# An antibody Fv against a bacterial DUF1858 domain

The surface we are looking at belongs to a bacterial DUF1858 domain-containing protein. Its helices present leucines and other nonpolar side chains, while the neighboring loops add a histidine, a threonine and a phenylalanine. An antibody Fv covers this patch with its heavy chain (HC) and light chain (LC).

Here is the target: MKITKDMVVEDVLSKYPETLDVFAKQGHCFGLLANPVARKSLAKLVTVETACKLHFIDLEKLLRELNEAVGKK

And here is our starting design: VH: QVQLVQSGAEVKKPGASVKVSCKASGYTFTDYEINWVRQAPRQGLEWMGMINPNDGETRYAQKFKDRVTMTRDTSTSTVYMELSSLRSEDTAVYYCARLVKLFELDPGRSYWGQGTLVTVSS VL: DIVMTQTPLSLSVTPGQPASISCRSSESLVGEDGISMLYWYLHKPGQPPQLLIYLASFRASGVPDRFSGSGSGTDFTLKISRVEAEDVGVYYCMQLMQTPLTFGGGTKVEIK

Structure prediction before any mutation:
């Protein structure tokens, strides 16, 4: 699994830019991750797990979707 | 400007239902959960539940799960909270709120409706 | 459910003096990244609750720097370095770690 719950959100987006659309479709203000100001602030502090907890998002489902997006060529 | 505008005060008898609306404006409605919080007279704040307007998914506090229904209408950017089988202890001010979220341009903001007084009396 | 316990229940403070409010949670509010999911609100009569502090220590937009939050895990403190008349109201901590979201019982702050 290339993306894990313990990775910081900004690190995921930087390493795997294709994951932006997966995050954005969650709603819960994740669409603002396309905005560089939002990414500079809290996306650099929180892990994927913490972002899911604060937004009450299904972590395992999101991790599967993120890794599927990265697994495609 | 982000605004949450609630429907007006209601007076109900025990056993009736009440449906409070909360119309959102000034932001992308489907991007943020709406929470419902109430305060009975001389009591603290009590969370009732929340709705994700994107897909309609809800989470309710156990205390209310059998009596509360939260819905949304994406075409009018409005959420509704319906509380059934009203009792006198349900007399309270009911708030809808958009709580602080991580991925905002100003993450230190939360937005609350003006509150709706629901009075349940014989 | 996570129980939030606030102390004291009330404070009567001389203007310009400090105030301190404690909040304790029955379960940890901190994640692996060190972020505690703890919020402080001020509820003034006739107004909706106002956010003061998010994630235990970050000041909300427009909140004066005399307000500060500290703590991690289960023990949290809100401090007001110099209480002013506009600070009167009931202060609540709230956890956002899990549903149901739960509030402390409140701390009433008034000027003597």
């Amino acid at each position: 699994m290339k993306i894990t719950k313990d990775m910081v959100v900004e690190d995921v987006l930087s390493k795997y830019p294709e994951t932006l659309d997966v995050f954005a479709k969650q709603g819960h203000c994740f669409g603002l991750l396309a905005n560089p100001v939002a990414r500079k602030s809290l996306a650099k502090l929180v892990t994927v797990e913490t972002a899911c907890k604060l937004h009450f998002i299904d972590l395992e489902k999101l991790l599967r979707e993120l890794n599927e997006a990265v697994g495609k060529k | 400007q982000v605004q949450l505008v609630q429907s007006g005060a209601e007076v109900k008898k025990p056993g009736a239902s009440v449906k409070v609306s909360c119309k959102a404006s000034g932001y992308t409605f489907t991007d943020y959960e709406i929470n419902w919080v109430r305060q009975a007279p001389r009591q603290g704040l009590e969370w009732m539940g929340m709705i994700n307007p994107n897909d309609g998914e809800t989470r309710y506090a156990q205390k209310f799960k059998d009596r509360v229904t939260m819905t949304r209408d994406t075409s009018t950017s409005t959420v509704y909270m319906e509380l059934s089988s009203l009792r006198s202890e349900d007399t309270a001010v009911y708030y809808c709120a958009r709580l602080v979220k991580l991925f905002e341009l100003d993450p230190g903001r939360s937005y609350w409706g003006q509150g709706t007084l629901v009075t349940v009396s014989s | 459910d996570i129980v939030m316990t606030q102390t004291p229940l009330s404070l009567s403070v001389t203007p310009g003096q400090p105030a301190s409010i404690s909040c304790r949670s029955s379960e940890s509010l901190v994640g692996e990244d060190g972020i505690s999911m703890l919020y402080w609100y001020l509820h003034k009569p006739g107004q909706p609750p106002q956010l003061l502090i998010y994630l235990a220590s970050f000041r909300a937009s427009g909140v004066p720097d005399r307000f500060s939050g500290s703590g991690s895990g289960t023990d949290f403190t809100l401090k007001i370095s110099r209480v002013e008349a506009e600070d009167v109201g009931v202060y609540y901590c709230m956890q956002l770690m899990q549903t149901p979201l739960t509030f402390g019982g409140g701390t009433k702050v008034e000027i003597k």

None of these binders has been made or tested, so every structure and outcome is a prediction. Numbering runs sequentially along each chain, without an antibody scheme. Binder residues carry HC or LC, and unmarked residues are the target's. Each trial starts from the current lead and is compared with it, and only improvements are carried forward.

## Around the rim

We begin with HC L105P, replacing a leucine that rests against Asn35. Computed binding holds steady. The proline touches Val37 instead, apparently trading one modest contact for another.

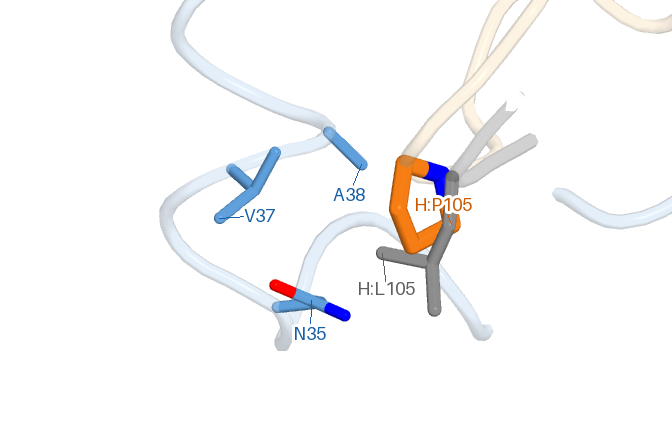
HC L105P near Asn35, Val37 and Ala38, with the old side chain gray, the new one orange and target residues blue. Each close-up shows one of several predicted models, with close polar atoms joined by dashes; only those that persist from model to model count as bonds in the text.

Next, LC M97L changes a methionine lying against Lys53. Computed binding goes down. The complex cannot be placed reliably, so we can only guess that branched leucine follows the lysine's long side chain less easily than flexible methionine.

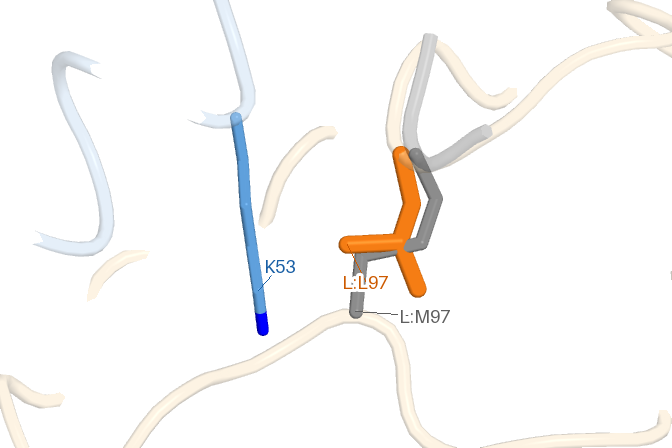
LC M97L beside Lys53.

LC D33K reverses the charge of an aspartate that hydrogen-bonds to Thr47, its backbone and Thr50. Down goes computed binding, and the binding geometry becomes uncertain. A carboxylate accepts hydrogen bonds from hydroxyls and backbone amides, and lysine cannot, which probably accounts for the loss.

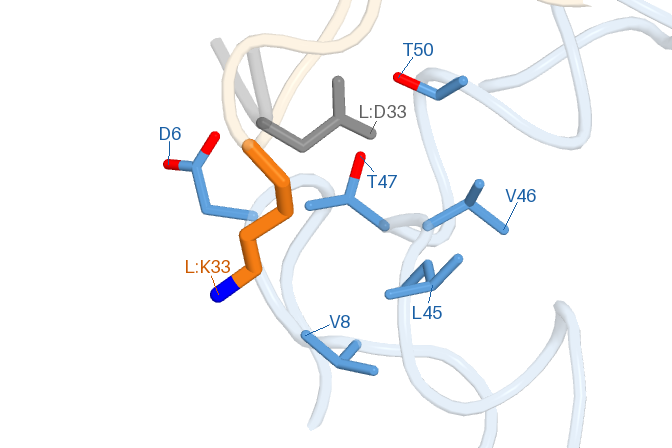
LC D33K, overlaid on the earlier design's pose, near Val46, Thr47 and Thr50.

Now take two mutations together, HC Y32R and LC E32D. The tyrosine touches Cys29, while the glutamate only grazes Glu49. Computed binding barely moves. Arginine keeps the Cys29 contact, and HC Glu33 and HC Val100 both reach His55, but the new aspartate sits near the like charges of Asp6 and Glu49. These effects may cancel.

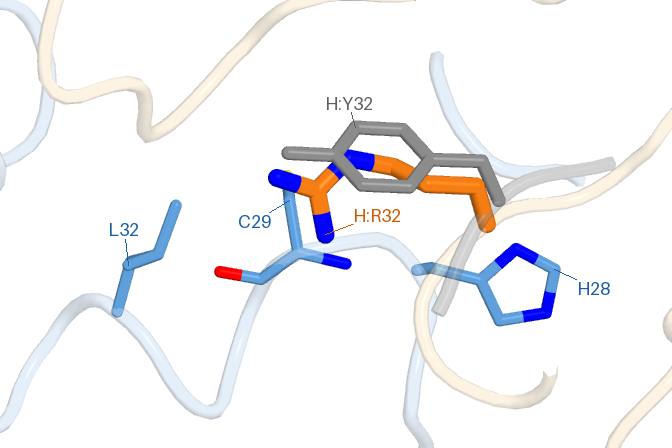
HC Y32R with His28, Cys29 and Leu32.

## The nonpolar patch and the Phe56 loop

HC F103P replaces a ring nestled among Val9, Cys29, Phe30, Leu33, Ala43, Val46 and Ala51. Here computed binding goes down, and no dependable structure emerges. Proline removes the ring and also restricts the backbone, so an altered loop shape is one possible cause.

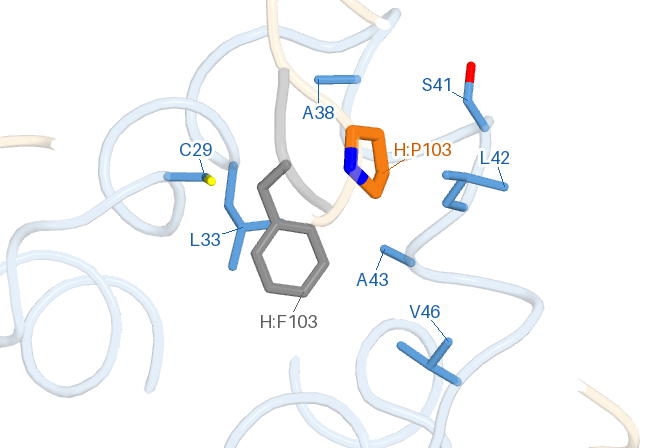
HC F103P amid Cys29, Leu33, Ala43 and Val46.

With LC T99F, we enlarge a threonine that leans on Phe56. The result is essentially unchanged computed binding. Phenylalanine meets the same partner, and its extra surface seems to add little.

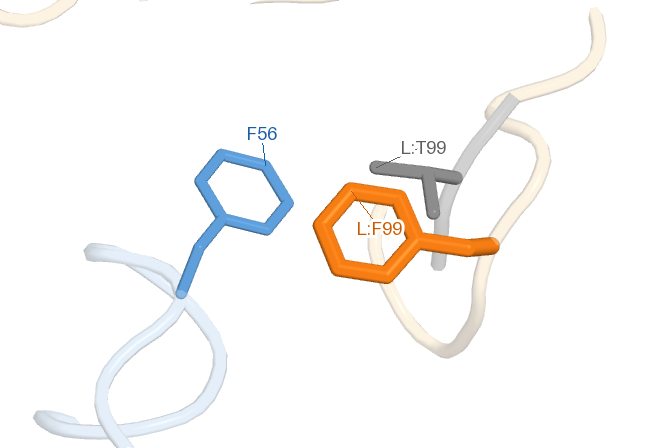
LC T99F next to Phe56.

HC E33W replaces a glutamate that touches His28 and hydrogen-bonds to it. Computed binding goes up, and this variant becomes the current lead. Tryptophan hydrogen-bonds to the His55 backbone and lies against Phe56, although HC Leu105 leaves Asn35. The indole probably suits this spot because it combines a hydrogen-bond donor with a broad nonpolar face.

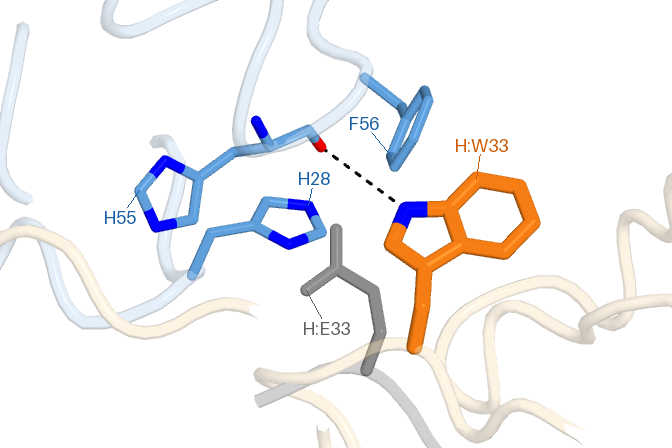
HC E33W with His28, His55 and Phe56.

On that background, HC L102M changes a leucine surrounded by Leu42, Val46, Ala51, Leu54 and His55. We see no real change in computed binding. Methionine keeps all those partners except Ala51, suggesting that a nonpolar side chain of similar size can do the job.

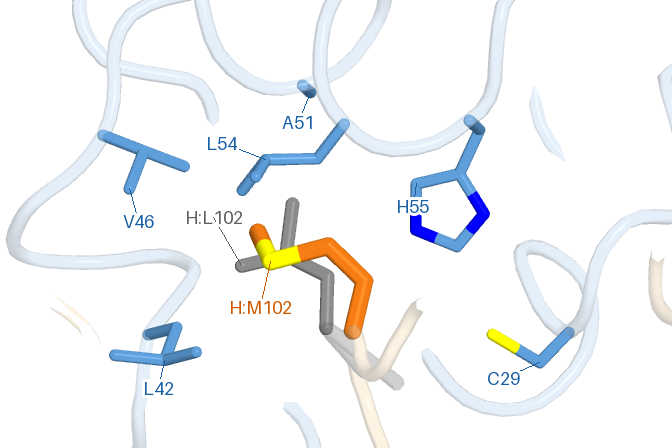
HC L102M among Leu42, Val46, Ala51, Leu54 and His55.

## The His28 loop and the helical face

HC D31L removes an aspartate that touches Gly27 and makes backbone hydrogen bonds with His28. Computed binding stays level. Leucine rests against both residues without those bonds, while LC Leu55 loses Leu54 and LC Leu96 loses Leu54 and Phe56. The contacts do not explain why this costs so little.

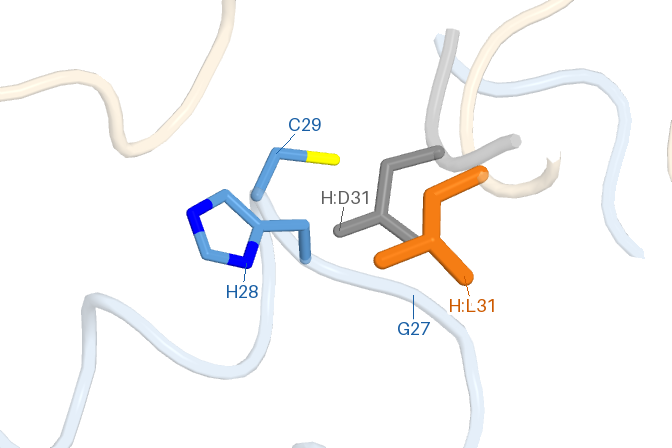
HC D31L beside Gly27, His28 and Cys29.

The next trial pairs HC L105P with LC M37L. In the current lead, that leucine touches Val37, and the methionine spans Thr50, Lys53 and Leu54. Together they send computed binding up, and both join the current lead.

The proline only brushes Leu32, and the new leucine keeps Lys53 and Leu54. Elsewhere, HC Pro107 and LC Phe58 gain Leu42 and LC Glu32 reaches Asp6, while LC Leu96 loses Phe56. Perhaps the Fv settles more snugly against the helices. HC L105P alone makes no difference in the starting design, which hints at LC M37L or the combination, but no trial isolates the LC mutation.

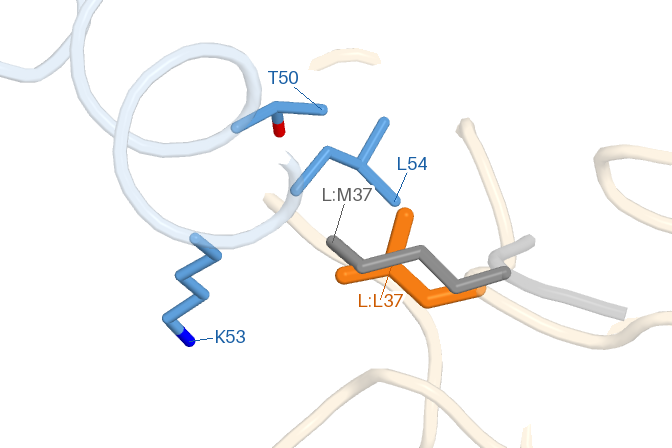
LC M37L with Thr50, Lys53 and Leu54.

HC F103S comes with LC E32N, changing the ring in the nonpolar patch and the glutamate against Asp6. Computed binding comes out about the same. Serine merely skims Leu32, and HC Leu102 loses Val46, Ala51 and a backbone hydrogen bond to His55. In return, the asparagine hydrogen-bonds to Asp6, HC Arg59 bonds to the Phe56 backbone, and contacts form at Ser41 and Thr50.

Those gains may compensate. Since this variant manages without the ring, the drop with proline at the same position may owe something to backbone restriction.

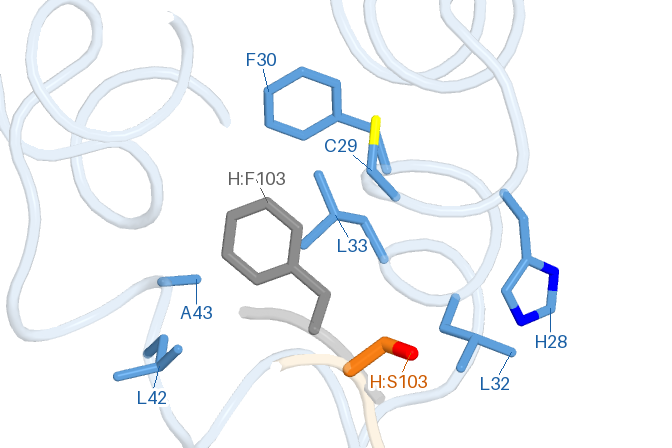
HC F103S near Cys29, Phe30, Leu32 and Leu33.

## Beside Phe56 and Leu42

HC M50W and LC L55Y put aromatic rings in place of a methionine touching Phe56 and a leucine touching Leu42. Computed binding goes down sharply, leaving no trustworthy arrangement to inspect. Crowding is plausible, but we cannot assign it to either mutation.

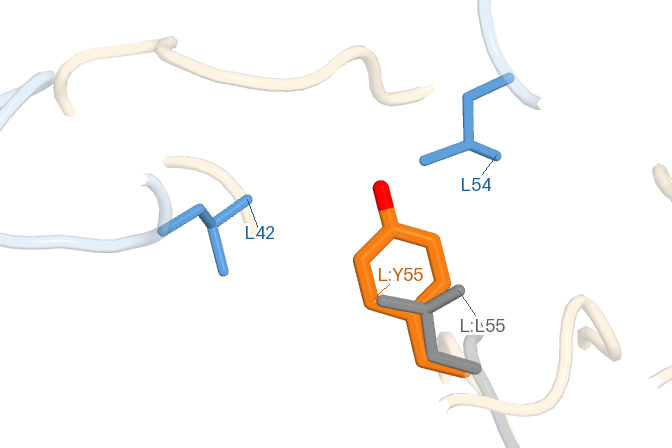
LC L55Y with Leu42 and Leu54.

LC L101Y changes another neighbor of Phe56. This takes computed binding down. Tyrosine still touches Phe56, but LC Phe58 loses Leu42, so the larger side chain may be nudging the light chain out of position.

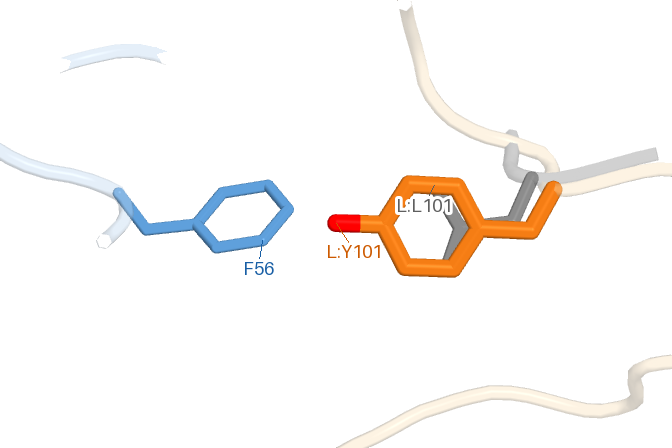
LC L101Y beside Phe56.

What about LC F58Y, which adds a hydroxyl to a ring resting on Leu42 and Leu45? Computed binding is little altered. Tyrosine makes only glancing contact with Leu45, while HC Arg59 gains a hydrogen bond to the Phe56 backbone, possibly offsetting the lost packing.

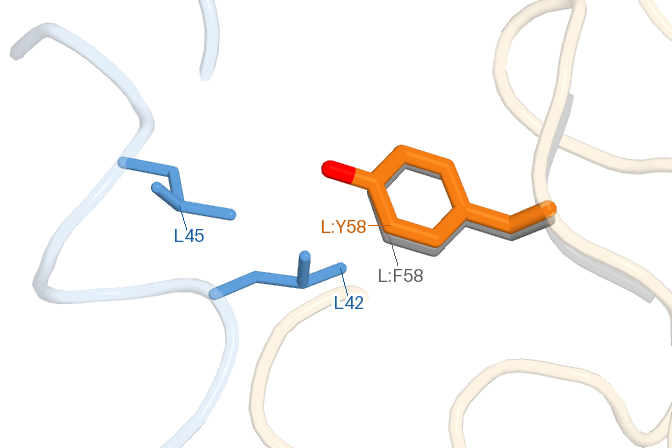
LC F58Y with Leu42 and Leu45.

## Along the HC CDR3 loop

HC K101S shortens a lysine lying against Cys29 and His55. Up goes computed binding, and the serine enters the current lead. It scarcely reaches Cys29, and HC Val100 now meets His55, while HC Leu102 loses its backbone hydrogen bond to that histidine. The benefit may come from no longer having to fit a long, charged side chain into the interface.

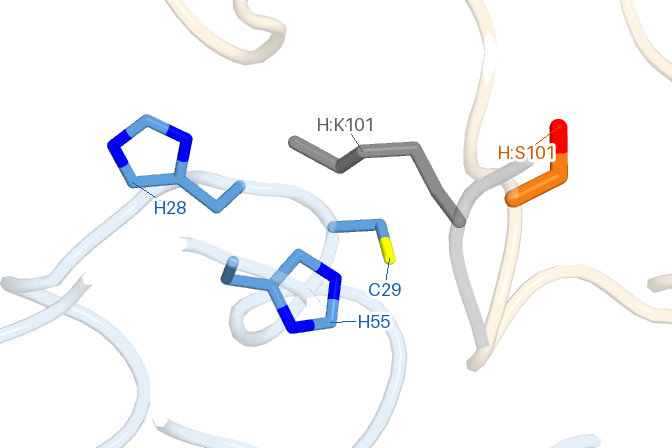
HC K101S near His28, Cys29 and His55.

HC P107N replaces a proline seated on Leu42. Computed binding goes down. Asparagine finds no lasting partner, HC Val100 loses His55 and HC Phe103 loses Val9, though LC Tyr39 gains Leu54. Proline likely supplies both a nonpolar contact and support for the loop's shape.

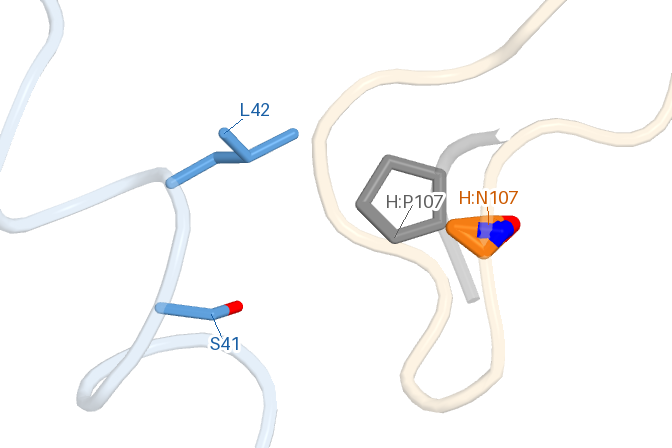
HC P107N beside Ser41 and Leu42.

## The whole interface

The best design of the series carries HC E33W, HC K101S, HC L105P and LC M37L. Its computed binding is far above that of the start, and its interface is predicted with moderate confidence.

Here is its sequence: VH: QVQLVQSGAEVKKPGASVKVSCKASGYTFTDYWINWVRQAPRQGLEWMGMINPNDGETRYAQKFKDRVTMTRDTSTSTVYMELSSLRSEDTAVYYCARLVSLFEPDPGRSYWGQGTLVTVSS VL: DIVMTQTPLSLSVTPGQPASISCRSSESLVGEDGISLLYWYLHKPGQPPQLLIYLASFRASGVPDRFSGSGSGTDFTLKISRVEAEDVGVYYCMQLMQTPLTFGGGTKVEIK

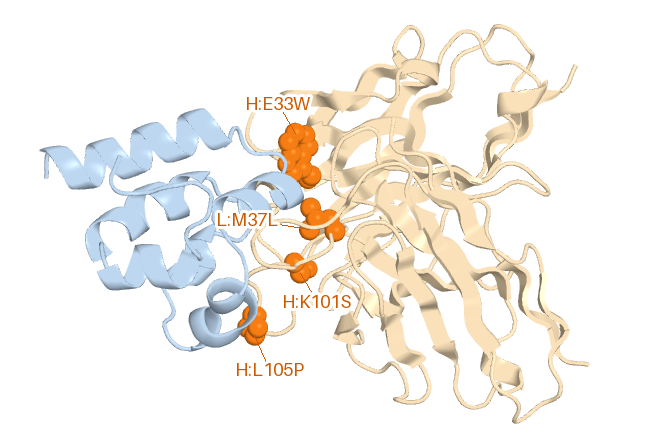
The final complex, with the target pale blue, the binder pale orange and side chains that differ from the start as orange spheres.

So what does this target want? The predictions favor broad nonpolar coverage with a few well-placed hydrogen bonds. HC Trp33 offers both, touching His28 and Phe56 and bonding to the His55 backbone, while LC Asp33 provides an acceptor for Thr47 and Thr50. HC Leu102 and HC Phe103 cover the nonpolar patch, although methionine serves for the first, and serine is tolerated at the second alongside LC E32N.

Around that core, the predictions favor a small serine at HC 101, proline at HC 107 against Leu42, methionine at LC 97 against Lys53, and LC Leu37 paired with HC Pro105. They argue against lysine at LC 33, proline at HC 103, tyrosine at LC 101, and large aromatic rings introduced together at HC 50 and LC 55.